Side-chain changes at the interface of a nanobody with L-malyl-CoA/beta-methylmalyl-CoA lyase

A site that mixes hydrophobic side chains with charged loops poses a double problem: a binder has to cover the nonpolar surface while finding partners for the polar groups it shields from water. The target here, L-malyl-CoA/beta-methylmalyl-CoA lyase from unclassified Alphaproteobacteria, presents such a site to a nanobody (VHH). Nothing here rests on measurement, as all structures and effects on binding are predicted.

The target sequence, which may be one domain of the enzyme, is: MSFFNVKQTKTRLNRSELAVPGSSPDFFEKAAKSNTDVIFLDLEDSVAPDDKEKARTNIIKALNEINFGNKVISVRINGLDTHYMYRDVVDILEQGGERLDLIMIPKVGTDKDVYAVDMLVTQIEDKIKKKKK

The starting nanobody is: QVQLVESGGGLVQAGGSLRLSCGASGTISVPALMGWYRQASGKQRELVASIKINGRKNYADSVKGRFTISRDNAKNTVYLQMNSLKPEDTAVYYCKALEIRGGSADPYWGQGTQVTVSS

Structure prediction before any mutation:
Amino acid sequence: MSFFNVKQTKTRLNRSELAVPGSSPDFFEKAAKSNTDVIFLDLEDSVAPDDKEKARTNIIKALNEINFGNKVISVRINGLDTHYMYRDVVDILEQGGERLDLIMIPKVGTDKDVYAVDMLVTQIEDKIKKKKK
Amino acid sequence: QVQLVESGGGLVQAGGSLRLSCGASGTISVPALMGWYRQASGKQRELVASIKINGRKNYADSVKGRFTISRDNAKNTVYLQMNSLKPEDTAVYYCKALEIRGGSADPYWGQGTQVTVSS
Repeated sequence: MSFFNVKQTKTRLNRSELAVPGSSPDFFEKAAKSNTDVIFLDLEDSVAPDDKEKARTNIIKALNEINFGNKVISVRINGLDTHYMYRDVVDILEQGGERLDLIMIPKVGTDKDVYAVDMLVTQIEDKIKKKKK
Repeated sequence: QVQLVESGGGLVQAGGSLRLSCGASGTISVPALMGWYRQASGKQRELVASIKINGRKNYADSVKGRFTISRDNAKNTVYLQMNSLKPEDTAVYYCKALEIRGGSADPYWGQGTQVTVSS
């Protein structure tokens, strides 16, 4: 049994429960000041194709420049069936990975999708770790 | 249904140590965040320490250097090692777990365990 109920926040960032489109950077600071425990930064469904590269840049800037406090910061990347996926992973981890807590893969279809992203993440983390000896 | 079970509280002399444990059970994925809050009589519940799924930790200033948080993701369990305890640490300690599912976050709380530090 849950010992408490999730209550509606006084400030709504998006109707999709604290998801913030990467293409709407004006909302990033507002999300950081909210009383939510987690922020979902989106590159996928809420971001038009023409905006996906700019949204990636906006998220990287936010990860480096906005004080999100203790919040869990999650980024939803584009799917493995798109040409955006590899840049979403590589650029965000290399340029913003110090602050980022989670990568979310949209609509996971198979264990192979998770494996592919995890392999990229592992390689990037190994490179960063070896440089810092 | 998710349940959090705290253990390890009790009475201890100032300067002593206690180790709190909290296990999350039921149909929960590995929580994105687990942590400890405390509430002294007549005061607001405050964060003591939290630890994210990636191991990143956060501590209240009042406990830095004395308390250490850790987690075992395989067991969905979080621990709080409390050293150099002071009477001001006396409180009910609550475990919190945050589960993330498909763009929503669901916080869960334990029932609390009493920690009493005598002078």

Numbering runs sequentially along each chain and follows no antibody scheme. At the start, binder K52, N54, R56 and N58 in CDR2 make polar contacts around target N70 and D101. In CDR3, binder K96 forms a salt bridge with target D37, while binder L98, I100 and A105 together cover target V38 and F40. Each candidate is made from, and compared with, the best design so far, called the parent.

The first candidate carries G103L and S104R in CDR3. Put simply, the pair is predicted to make the binder stick more tightly. Binder G103 and S104 only graze the target, whereas the new L103 rests against target A19 and F40 in a shifted pose, with binder R104 still peripheral. Added hydrophobic contact is a plausible cause, although neither substitution is tested alone. Both are carried forward.

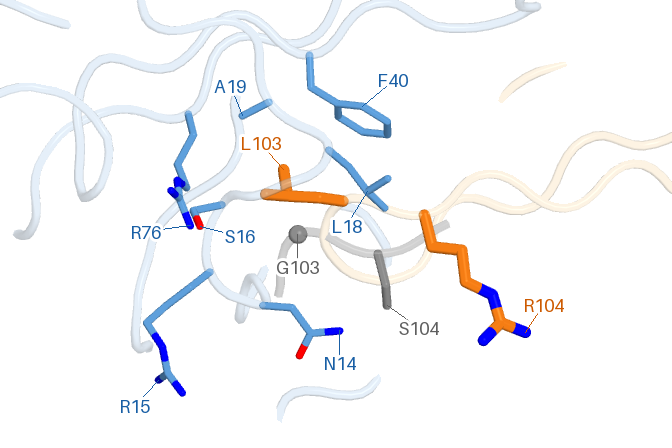
G103L and S104R near target R15, A19 and F40, with old side chains gray, new ones orange and target residues blue. In every panel, a dashed line is a polar contact in that particular model; the discussion ignores those that don't recur across predictions.

The next candidate combines A32K in CDR1 with I100P in CDR3. There is reason to expect that these make binding far weaker. In the parent, binder A32 skims target L102 and binder I100 lies on target V38 and F40. The candidate cannot be placed reliably, so its contacts are unknown. Proline may distort the loop, or lysine may bring charge too near a nonpolar surface.

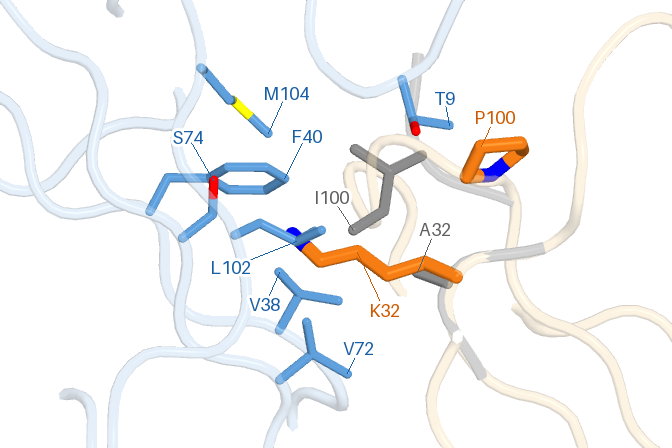
I100P and A32K laid onto the parent's pose, near target V38, F40, V72 and L102.

Computed against the parent, the CDR3 set I100F, G102M and R104K is strongly negative for binding. No dependable pose emerges. Binder I100 already meets target V38 and F40, and binder G102 and R104 lie at the edge of the same phenylalanine, so larger side chains at positions 100 and 102 may crowd the patch. The set is dropped.

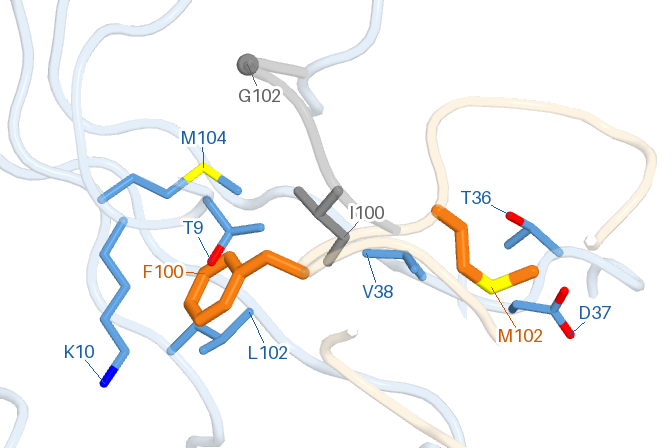
I100F and G102M laid onto the parent's pose, near target D37, V38, L102 and M104.

For L103D with R104M, the bottom line is that predicted binding is about unchanged. Aspartate gives up the leucine's packing against target A19 and F40, but the pose moves and methionine reaches target Q8 and R12. Binder D106 also gains a salt bridge with target R12, and binder A105 a backbone hydrogen bond with target S16. These gains may offset the lost packing. The parent is kept.

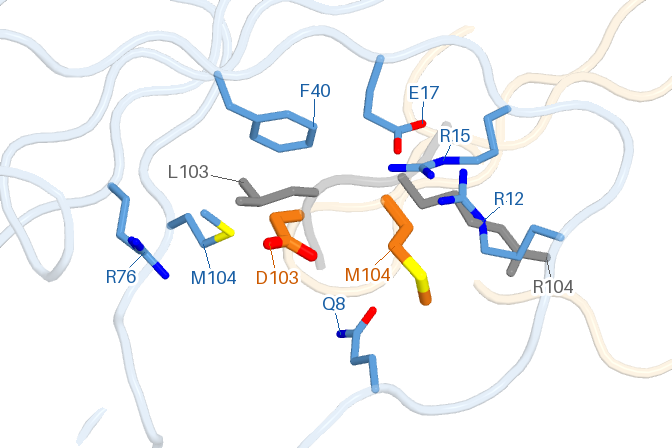
L103D and R104M with target Q8, R12, E17 and F40.

Following V30H in CDR1 and R56D in CDR2, the target is expected to be bound less well than by the parent. Binder position 30 makes no lasting contact in either form. Binder R56 forms a salt bridge with target D101 and hydrogen bonds to the backbone of target E98 and R99, and aspartate keeps none of these. Reversing the charge beside an acidic partner is the likelier cause.

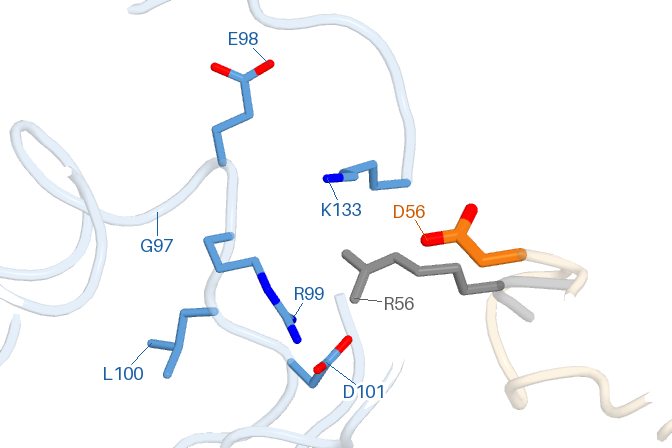
R56D beside target E98, R99 and D101.

When L103G and R104L are introduced, the modelled complex is weaker. Glycine has no side chain to lay against target A19 and F40, and the leucine at binder position 104 only brushes target E17 and F40. Moving the leucine one place along the loop apparently does not replace its packing.

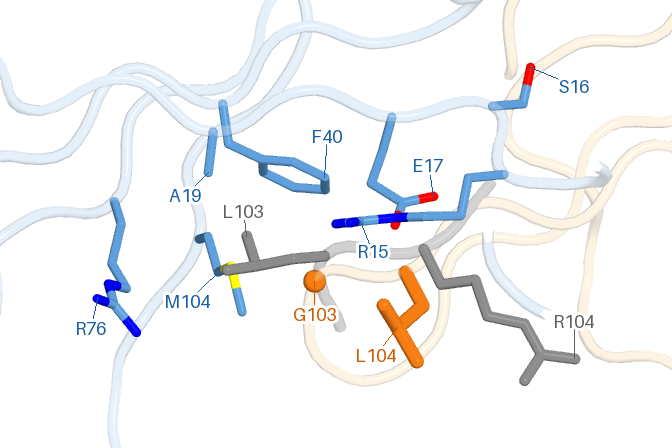
L103G and R104L with target E17, A19 and F40.

Another candidate changes all three CDRs through L33R, N54S and P107H. Put simply, it is predicted to stick about as tightly as before. Where binder L33 only skimmed target V72, arginine forms a salt bridge with target D37 and a hydrogen bond to the backbone of target N70. Histidine also bonds to target D37, and serine preserves the bond to target D101. However, binder N58 loses its hydrogen bond to target N70 and binder L98 leaves target D37, so gains and losses may cancel. The parent stays.

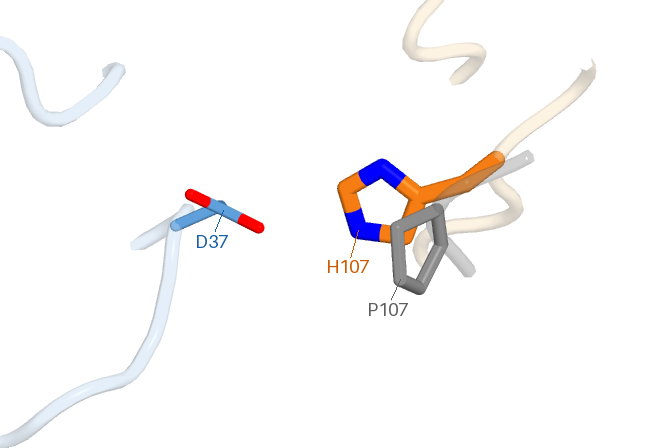
P107H beside target D37.

There is reason to expect that the single CDR3 substitution A105E makes binding stronger. Alanine touches only target V38, whereas glutamate, in a shifted pose, lies along target T36, D37 and V38 and hydrogen bonds to the backbone of the last two. Backbone amides are good partners for a carboxylate, which seems to outweigh the nearby negative charge of target D37. This candidate becomes the parent.

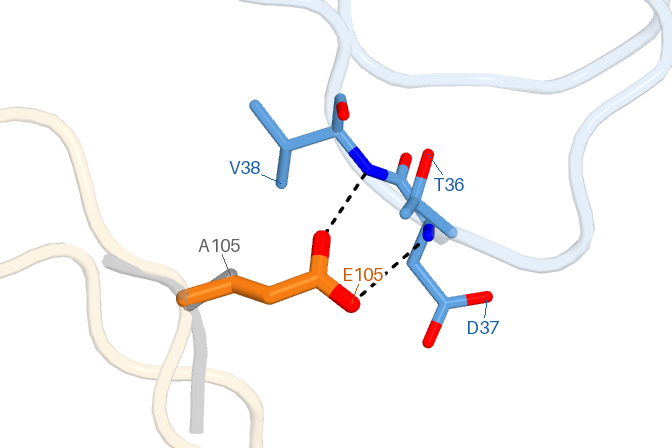
A105E with target T36, D37 and V38.

Computed against this new parent, P107H alone is strongly negative for binding. Proline has no persistent contact here, while histidine touches and hydrogen bonds to target D37, and binder E105 loses its packing on that residue. Competition around the aspartate, or loss of proline's rigidity, may contribute, but the contacts do not explain so large a drop.

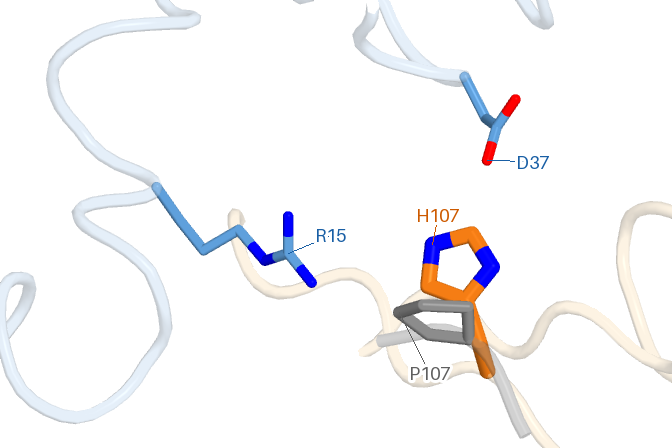
P107H with target R15 and D37.

The bottom line on L33Y, K96S and I100L is much poorer predicted binding. In the parent, binder L33 and K96 meet target D37 through packing and a salt bridge respectively, and binder I100 covers target V38 and F40. The candidate has no trustworthy pose, so added bulk, lost charge and altered branching all remain possible causes.

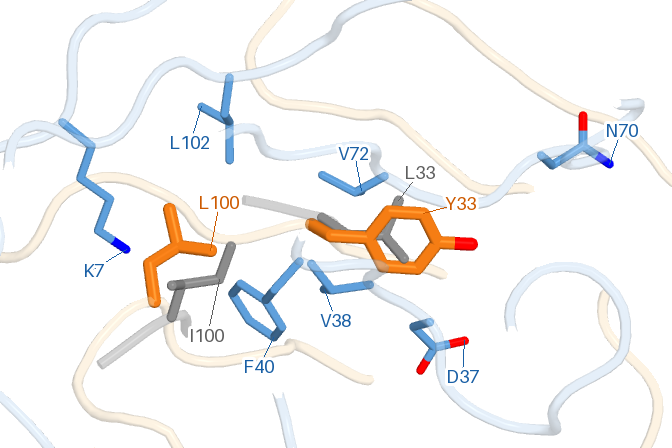
I100L and L33Y laid onto the parent's pose, near target D37, V38, F40 and V72.

Following R104L alone, the target is expected to be bound far less well than by the parent. Arginine lies against target L13, and leucine lies against target R15 instead. This modest exchange does not account for the result, although the single substitution shows that binder position 104 matters in this parent.

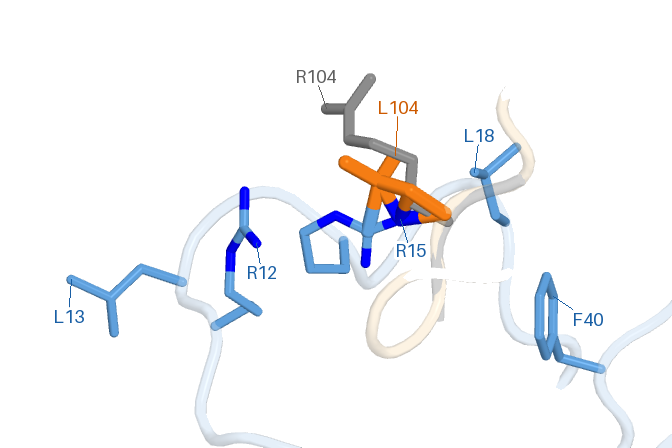
R104L with target R12, L13 and R15.

When N58V, L103P and R104K are introduced, the predicted complex is much weaker. Valine still touches target N70 but cannot hydrogen bond through its side chain. Binder L103 reaches target A19, F40, R76 and M104 in this parent, of which proline retains only F40, and lysine finds no stable partner. All three positions lose contacts, so none can be singled out.

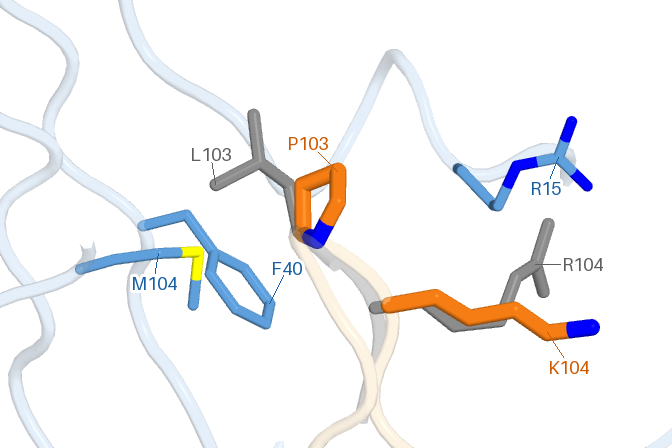
L103P and R104K near target R15, F40 and M104, with the parent laid onto the new pose.

A further candidate carries L33R, I100V and P107H. Put simply, it is predicted to stick more tightly. Arginine keeps the leucine's contact with target D37, adding a salt bridge to it and a hydrogen bond to the backbone of target N70. Valine holds target V38 and F40 and also meets target L102, while histidine rests on target D37. Binder A32 now touches target V72, and binder S50 replaces N58 as a hydrogen bond partner of target N70.

Because P107H alone is strongly unfavorable in the same parent, its companions appear to compensate for it or alter its fit. One possibility is that binder R33 eases the repulsion between binder E105 and target D37, which would fit the lack of gain from a similar set before E105 was present. All three substitutions pass into the parent.

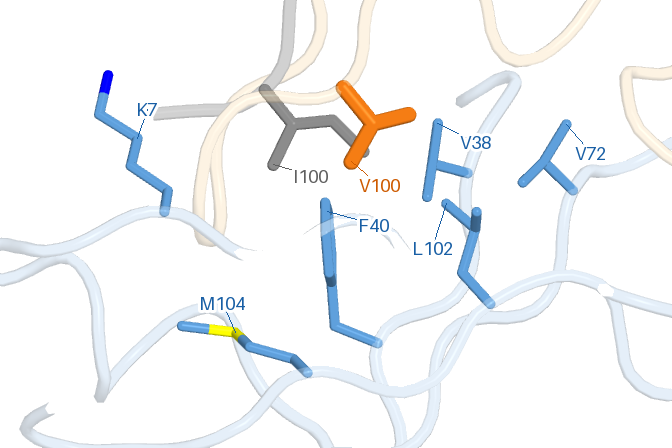
I100V with target V38, F40 and L102.

There is reason to expect that K52T, N54S and H107Y together make binding weaker. Threonine and serine both hydrogen bond to target D101, but the lysine's salt bridge to it and its bond to the backbone of target K71 disappear. Tyrosine adds a hydrogen bond to target D37. As the pose moves, binder K96 loses its salt bridge and binder S50 its bond to target N70. The cost may be spread across this polar network, and the set is dropped.

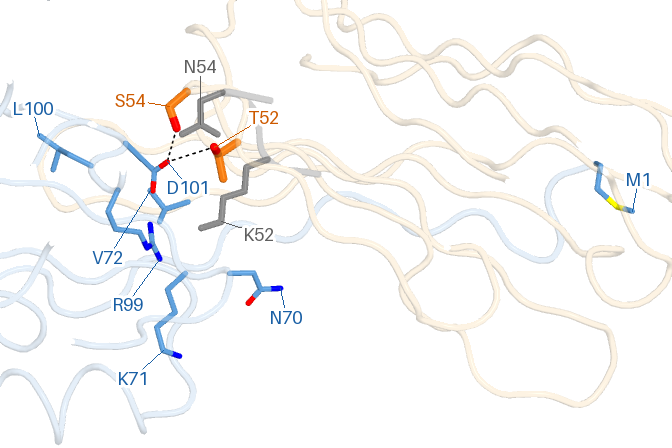
K52T and N54S with target K71, R99 and D101.

Computed against the parent, G102L with R104Y is strongly negative for binding. Leucine settles on target M104, which glycine only grazed, while binder L103 loses its contact there. Tyrosine removes the arginine's charge from beside target R15 but makes only glancing contacts. The loop may need the flexibility of glycine, the arginine, or both.

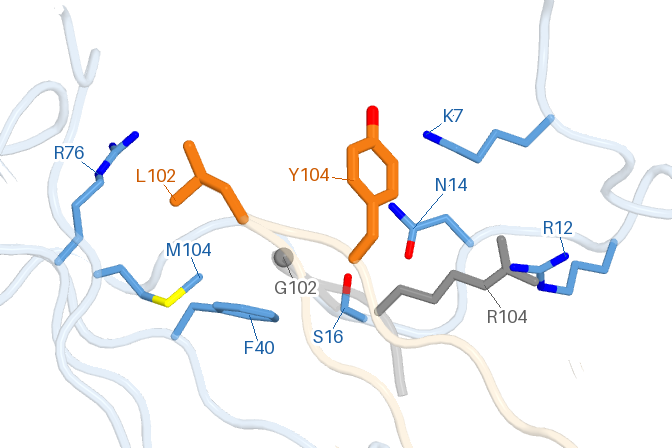
R104Y and G102L with target N14, S16, F40 and M104.

For K52S with L103Y, the bottom line is essentially unaffected binding in the prediction. Tyrosine keeps the leucine's contacts and extends to target R15 and L18. Serine trades the lysine's salt bridge with target D101 for a hydrogen bond, and binder K96 loses its bridge to target D37 as the pose shifts. Wider packing may balance the lost charge pairs. The parent is retained.

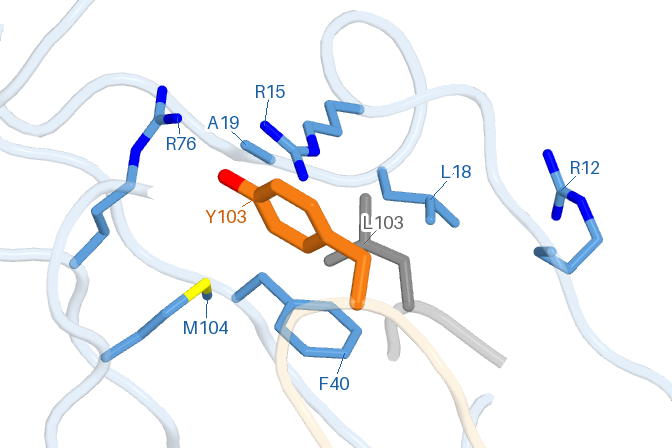
L103Y with target R15, L18, A19, F40 and M104.

Following R101V in CDR3, the target is expected to be bound about as well as by the parent. Neither side chain makes a sustained contact with the target, which probably explains why so different a residue is tolerated. The substitution is not adopted.

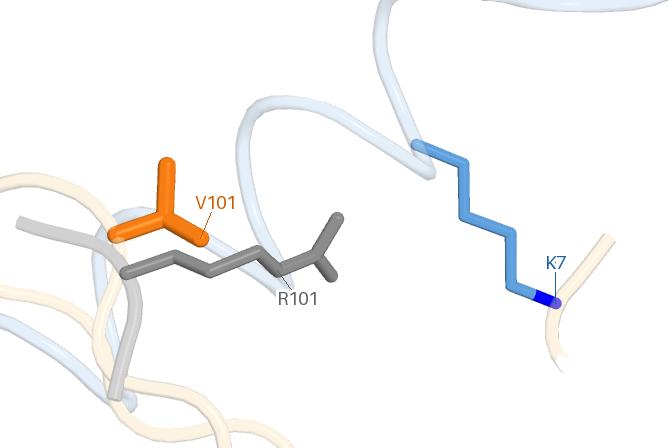
R101V with target K7.

The best design overall carries L33R, I100V, G103L, S104R, A105E and P107H. Its predicted binding is far better than that of the starting nanobody, and its interface is modelled with moderate confidence.

Its sequence is: QVQLVESGGGLVQAGGSLRLSCGASGTISVPARMGWYRQASGKQRELVASIKINGRKNYADSVKGRFTISRDNAKNTVYLQMNSLKPEDTAVYYCKALEVRGLREDHYWGQGTQVTVSS

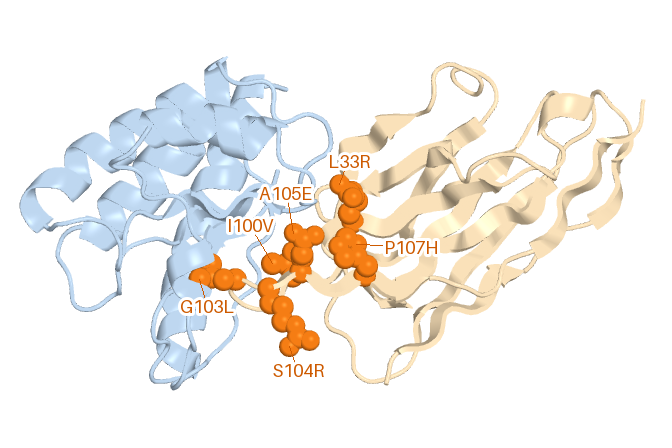
The whole final complex, with the target pale blue, the binder pale orange and side chains that differ from the start as orange spheres.

The predictions favor a binder that covers the target's hydrophobic strands with nonpolar CDR3 side chains. Binder L98, V100 and L103 fill this role over target V38, F40, V72, L102 and M104. Position 100 suits a beta-branched valine or isoleucine. Position 103 suits leucine, with tyrosine or aspartate breaking even alongside another substitution. Around target D37, the favored arrangement has positive side chains at binder positions 33 and 96 and a glutamate at 105 that bonds to the target backbone. Binder K52, N54 and R56 supply positive charge and hydrogen bond donors for target D101. Arginine is favored at binder position 104 for reasons the contacts leave unclear, whereas binder position 101 accepts either arginine or valine.

The predictions argue most directly against R104L, and against P107H on its own, which is tolerated only in sets that include L33R. Evidence from combined substitutions also discourages an acid at binder position 56, proline, phenylalanine or leucine at 100, a large side chain in place of G102, and glycine or proline at 103.